Client: The target is the SecY interacting protein Syd: MEIKKELERYFKELMNVWETKYGTYPKVPWDAEMDPLLYLSNPDEEGYVYWKPVEKNKIDNFIEIQKELSMNIHDAIKEYFNSYWFLDIQGFYGIRLVTLEPVEPNKSIVEFIRIMKRYEESQGREFRYIQIGFVSPEDMALIFDNETGQILIENFETEEKEFFANSLVELINNLTVEQR

The starting nanobody, numbered sequentially, is: DVQLVESGGGLVQAGGSLRLSCAASGFTLINFYMYWGRQAPGKGREWVSGIRGYDGSTAYASSVKGRFTISRDNAKNTLYLQMNNLKPEDTALYYCAKSPGGYSGTILDEEYTYWGQGTQVTVSS

Predicted structure:
Amino acid sequence: MEIKKELERYFKELMNVWETKYGTYPKVPWDAEMDPLLYLSNPDEEGYVYWKPVEKNKIDNFIEIQKELSMNIHDAIKEYFNSYWFLDIQGFYGIRLVTLEPVEPNKSIVEFIRIMKRYEESQGREFRYIQIGFVSPEDMALIFDNETGQILIENFETEEKEFFANSLVELINNLTVEQR
Amino acid sequence: DVQLVESGGGLVQAGGSLRLSCAASGFTLINFYMYWGRQAPGKGREWVSGIRGYDGSTAYASSVKGRFTISRDNAKNTLYLQMNNLKPEDTALYYCAKSPGGYSGTILDEEYTYWGQGTQVTVSS
Repeated sequence: MEIKKELERYFKELMNVWETKYGTYPKVPWDAEMDPLLYLSNPDEEGYVYWKPVEKNKIDNFIEIQKELSMNIHDAIKEYFNSYWFLDIQGFYGIRLVTLEPVEPNKSIVEFIRIMKRYEESQGREFRYIQIGFVSPEDMALIFDNETGQILIENFETEEKEFFANSLVELINNLTVEQR
Repeated sequence: DVQLVESGGGLVQAGGSLRLSCAASGFTLINFYMYWGRQAPGKGREWVSGIRGYDGSTAYASSVKGRFTISRDNAKNTLYLQMNNLKPEDTALYYCAKSPGGYSGTILDEEYTYWGQGTQVTVSS
């Protein structure tokens, strides 16, 4: 599975960079309501906890959500949500900082998709694009075109869309923990 | 231009309440991960509470869970922190922050996080 392999590569790079620079695992703010599956420590004095990704052995199917929404969900999205449990992915795609939405053990993939649909419709749009993250410094939405499999960036204020990557595999393949 | 302006701090007795506001400009607050942090005198920065852009899901540090509530008002483009049952150890400079997305505090590059100047909260015993 190409997305799972690229995530594995990225997570190995993430662990290596954090070990090299800080002598630790990656850290996030501690969340008392988070399933501790990903946590490696108790929170420190500043309220942070170390974590690592965990390979997802349970495969969620999308049959019921696809019926509910009367639409197919692209295979790349299905693979993305079925590869790992993880919190933050932040990395560089060229000079831009890309932040990808986490896949959290205590949150429903189905509810995530419903929220995305509700959000798109609240902006006066048909549900076609799935927001998978953010791009900085431009502060744009990173969106997945569920019909084509392409990645776009969208300006939140103007709703203008710009091509970003040919696929989710390409996006993740080119994502680096450190800026080159 | 991104700007975050906190207000609502002050002196309060232990057990009291305060509501902090963070007025955002230069971006639409609801689209981003926003959070409150605090820094007590002589201490490092502490993450307090965050709210995610899309689903509005919230998270809280264990030290404030059940006492503090984060919220936002889309029409006013403003983030709030309701602080109840305040304790002397809550004394700090409170600031709001705009994350580059995801969970705030997982930062290899703080350059992309925007911070307000902060508002002082002092809790007397």

Consultant: All structures and binding changes here are computational predictions, unconfirmed by measurement.

Client: The first mutant is G26A, F32Y and Y54T. G26 grazes Syd's E157, F32 rests on its F134, D139 and F156, and Y54 contacts its M116, Y119 and Q131.

Consultant: Together they are predicted to be neutral, so the starting design stays. Binder Y32 hydrogen-bonds to target D139, A26 touches nothing steadily, and T54 loses the tyrosine's contacts. Gains and losses may cancel.

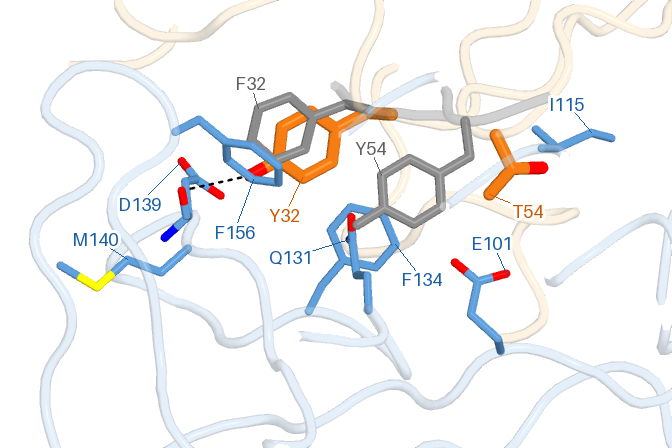
F32Y and Y54T near target Q131, F134 and D139, with old side chains gray, new ones orange and target residues blue. In every panel, a dashed line is a polar contact in that particular model; the description keeps to bonds found in a majority of the models.

Client: What about R52N, P100I and S104L? R52 forms salt bridges with Syd's E101 and E104, P100 meets its L97 and T99, and S104 brushes its P29.

Consultant: Predicted affinity is far lower. No reliable pose emerges, though removing a positive charge beside two glutamates is a plausible cause.

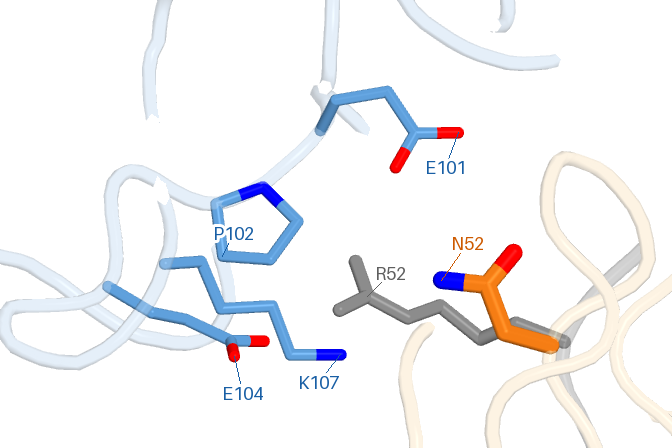
R52N, laid onto the earlier pose, near target E101, E104 and K107.

Client: And G105D with T106K, in CDR3? G105 skims Syd's P29 and Y48, while T106 lies against its V28.

Consultant: This mutant greatly underperforms in silico and cannot be placed with confidence. Two charged side chains may fit poorly against that largely nonpolar patch.

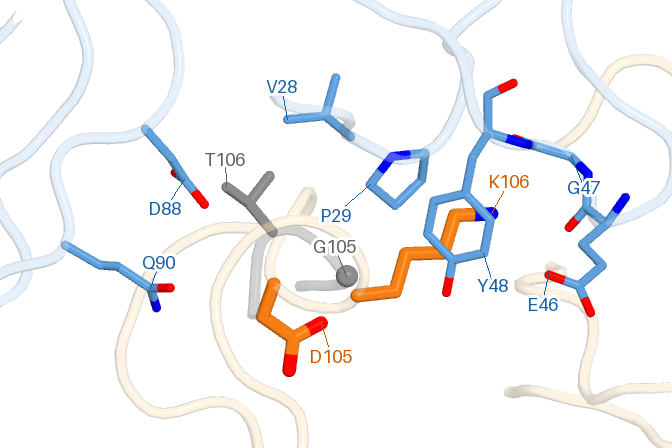
G105D and T106K, laid onto the earlier pose, near target V28, P29 and Y48.

Client: How do I30L in CDR1 and E110D in CDR3 fare? Neither original residue holds a steady contact.

Consultant: The mutant is a better predicted binder and becomes the best design so far. Neither new residue engages Syd, although binder T106 gains a hydrogen bond to target Q90. Any benefit seems indirect.

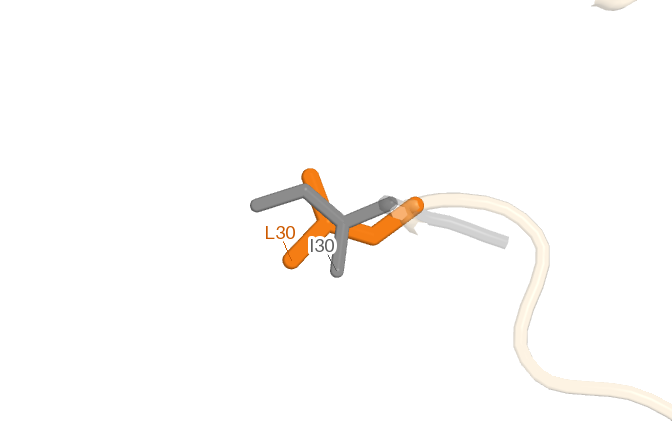
I30L, with no target residue close enough to draw.

Client: On that background, what of K98Y, Y103H and G105E? K98 pairs with Syd's D139, while Y103 and G105 make only glancing contacts, including with its P29.

Consultant: The calculation strongly disfavors them and gives no trustworthy pose. Losing the salt bridge could matter, as could putting another acid at binder position 105.

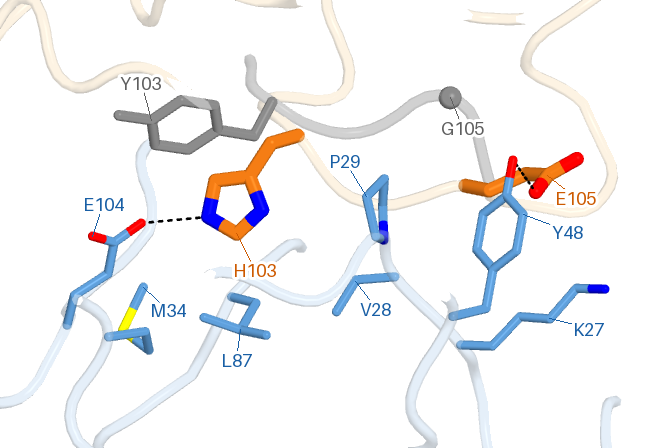
Y103H and G105E near target P29, Y48 and E104.

Client: What happens with A59G, G101A and L108F? A59 sits against Syd's D31, G101 grazes its D88, T99 and F134, and L108 leans on its W18.

Consultant: That is a much poorer predicted binder, with an uncertain pose. Added bulk may disturb CDR3, but no single mutation can be blamed.

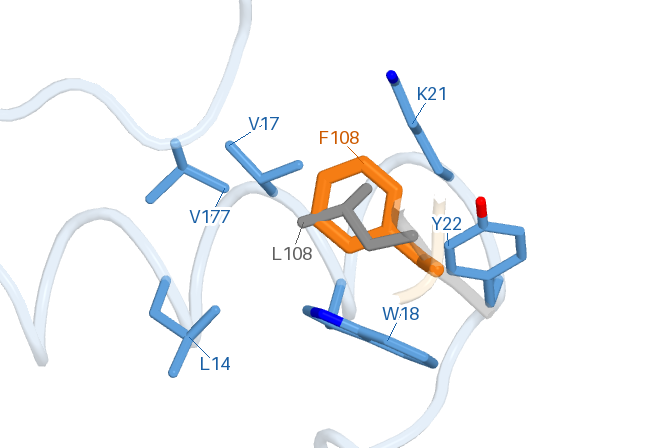
L108F near target W18, Y22 and V177.

Client: And N31R with E111P? N31 rests on Syd's F156, while binder E111 has no steady partner.

Consultant: Predicted affinity is lower, so the pair is dropped. Yet R31 keeps that contact, reaches Syd's Y119, hydrogen-bonds to its Q131 and forms a salt bridge with its E154. Losses elsewhere may outweigh this: binder T28, T106 and I107 release target E157, Q90 and W18, respectively.

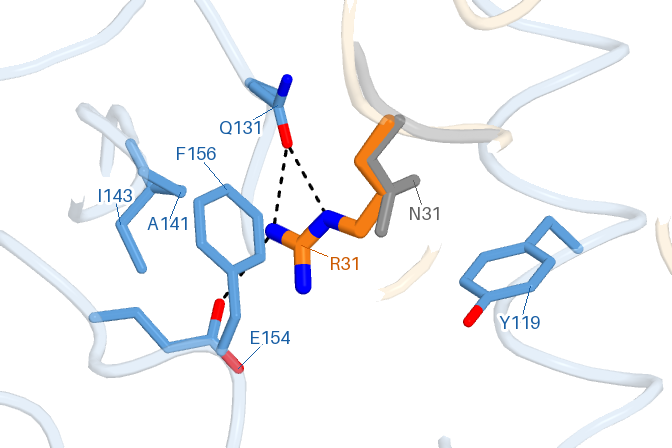
N31R near target Y119, Q131 and E154, with the old binder laid onto the new pose.

Client: Suppose N31R and E111P come with G53R, where the CDR2 glycine has no steady contact?

Consultant: This mutant outperforms in silico, and all three mutations join the best design so far. The pose shifts, and R53 forms a salt bridge with Syd's E101 while lying against its F134. Binder R31 keeps the partners just described, despite nearing target R125. Only G53R separates this mutant from the previous one, so it earns the credit, probably because arginine offers both a charge for the acid and a long stem for the ring.

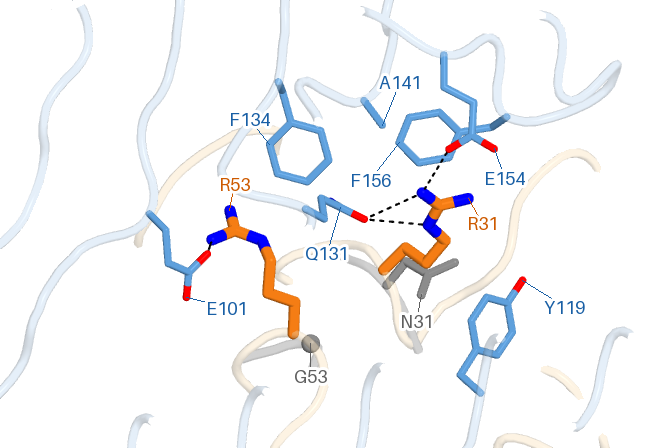
N31R and G53R near target E101, F134 and E154, with the old binder laid onto the new pose.

Client: What about the reversions L30I, R53G and D110E? Besides R53's contacts, L30 now touches Syd's Y119 and D110 hydrogen-bonds to its Q90.

Consultant: They are predicted to be strongly deleterious. Binder I30 and E110 preserve their contacts, while G53 makes none. That points to the missing arginine, even though binder R52 takes over target E101.

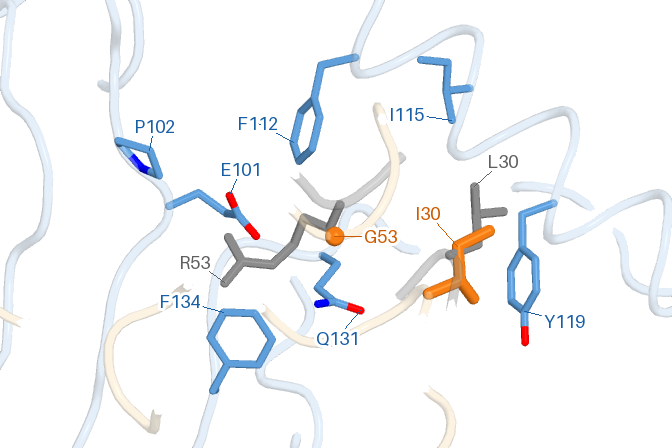
R53G and L30I near target E101, Y119 and F134.

Client: How about R31S, Y54G and Y112Q? R31 holds its network around Syd's E154, Y54 nestles among its F112, M116, Y119 and Q131, and Y112 covers its L97, S136 and P137.

Consultant: Predicted affinity is much lower, and no dependable pose results. Shrinking three well-connected side chains probably removes too much interface.

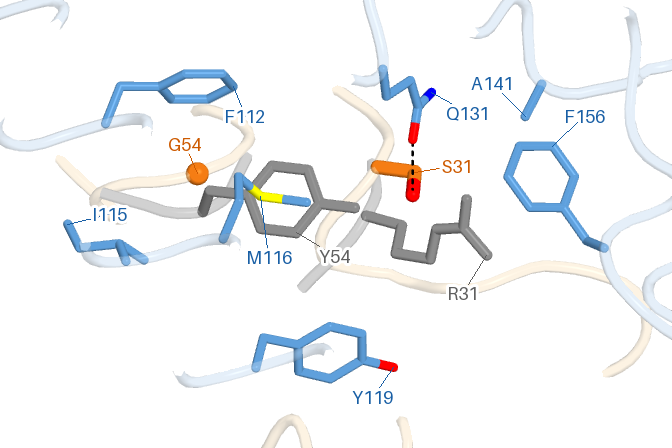
R31S and Y54G near target M116, Y119 and F156.

Client: And S57G with T113V? S57 just reaches Syd's K107, and T113 has no lasting contact.

Consultant: The pair underperforms in silico. Neither new residue engages Syd, and binder R52 and Y103 lose contact with target D31. Glycine might loosen CDR2, but the cause is unclear.

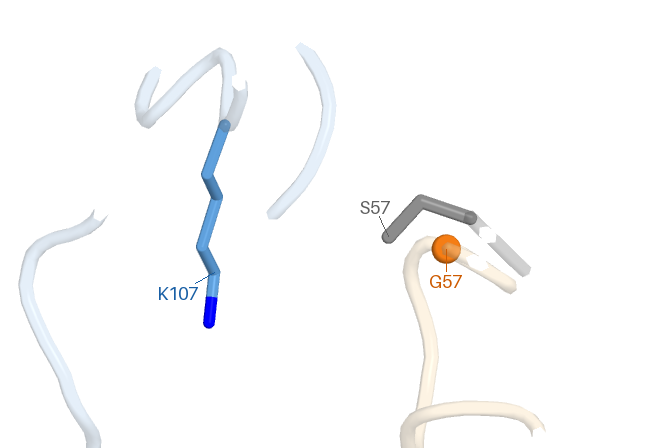
S57G near target K107.

Client: What do R31K, R52E and S104Y do? R31 has the same network, R52 pairs with Syd's D31 and E104, and S104 hydrogen-bonds to its D88.

Consultant: They make a far poorer predicted binder. K31 keeps the aromatic contacts but loses the polar ones. E52 pairs with Syd's K107 but faces its negative E104, and Y104 trades its hydrogen bonds for contact with Syd's Y48. The match to the target's acids probably suffers at all three sites.

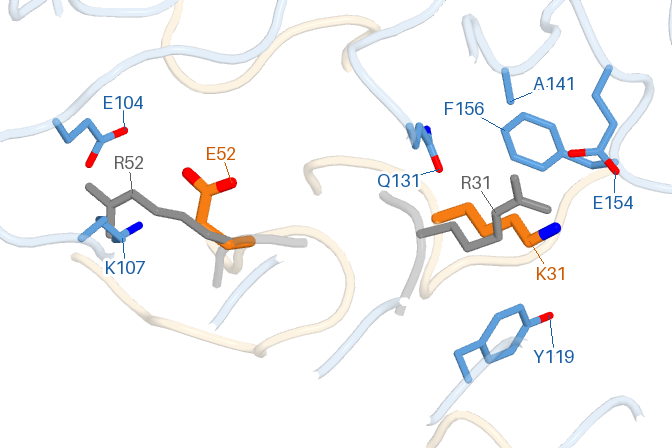
R31K and R52E near target E104, K107 and E154.

Client: What of R31D, F32V and Y54L? R31 and Y54 both touch Syd's Y119 and Q131, while F32 meets its F134 and F156.

Consultant: The calculation heavily disfavors this mutant. The pose shifts, and binder D31 loses the salt bridge and sits near target E157, a like charge. V32 retains only Syd's F134, and L54 scarcely reaches its Q131. Repulsion and thinner packing likely both contribute.

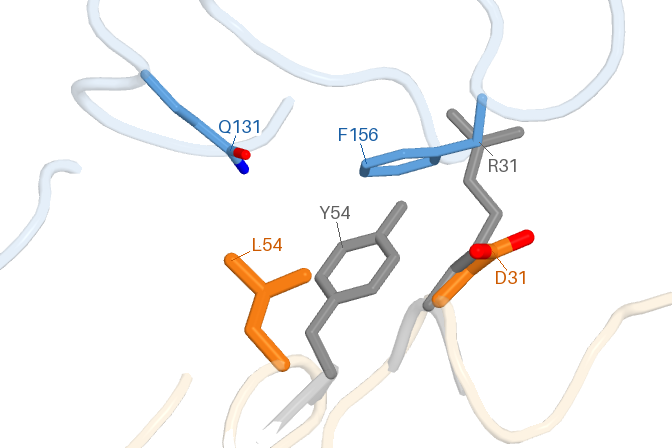
R31D and Y54L near target Q131 and F156, with the old binder laid onto the new pose.

Client: And Y54N, P100D and S104Y? Y54 lies along Syd's helix at M116, P100 rests on its F134, and S104 bonds to its D88.

Consultant: Predicted affinity is far lower, with no convincing pose. Polar replacements at two packing sites may be costly, as may losing the serine's hydrogen bonds.

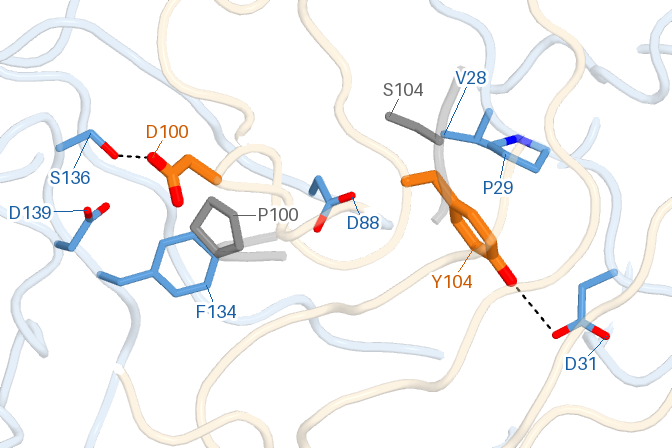
S104Y and P100D near target D88, F134 and D139.

Client: How do S99N, G105S and T113V fare? Of the original residues, only G105 touches Syd, faintly, at its K27 and V28.

Consultant: They are predicted to be beneficial and are kept. S105 brushes Syd's Q90, while N99 and V113 have no steady partners. Binder R52 loses contact with target K107, perhaps easing repulsion, but the contacts do not clearly explain the gain.

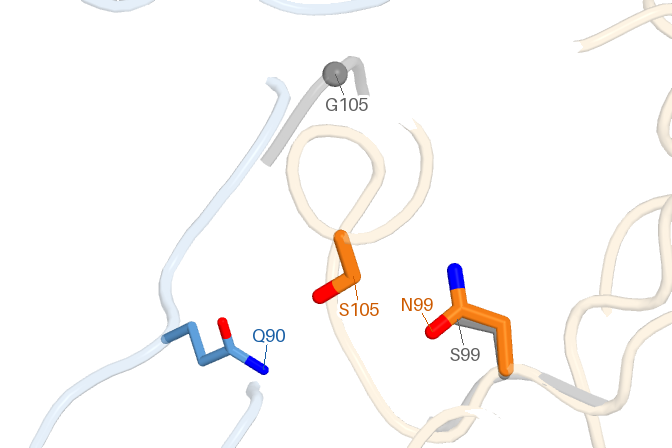
G105S and S99N with target Q90, the old binder laid onto the new pose.

Client: Which design is best overall?

Consultant: That last mutant, a far better predicted binder than the start. It carries I30L, N31R, G53R, S99N, G105S, E110D, E111P and T113V: DVQLVESGGGLVQAGGSLRLSCAASGFTLLRFYMYWGRQAPGKGREWVSGIRRYDGSTAYASSVKGRFTISRDNAKNTLYLQMNNLKPEDTALYYCAKNPGGYSSTILDDPYVYWGQGTQVTVSS

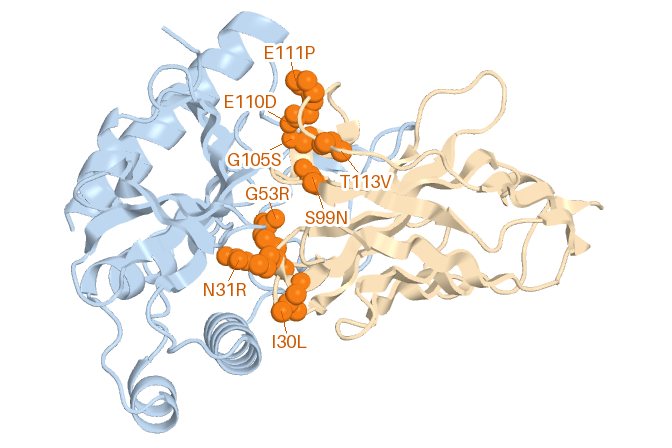
The final complex, with Syd pale blue, the binder pale orange and side chains that differ from the start as orange spheres.

Client: So what does Syd want from a binder?

Consultant: The predictions favor positive charges facing its acids. The clearest case is binder R53, against target E101 and F134. Binder R52 pairs with target D31 and E104, binder K98 with target D139, and binder R31 with target E154, though their individual contributions are not isolated.

They also favor aromatic packing: binder Y54 on Syd's helix from F112 to Y119, F32 on its F134 and F156, Y103 on its V28, L87 and P102, and Y112 on its L97 and P137. Small polar residues at binder positions 104 and 105 appear to suit Syd's D88 and Q90.

The disfavored combinations suggest avoiding acids at binder positions 31, 52, 100 and 105, bulk at 104, and loss of the arginines at 52 and 53 or the ring at 54.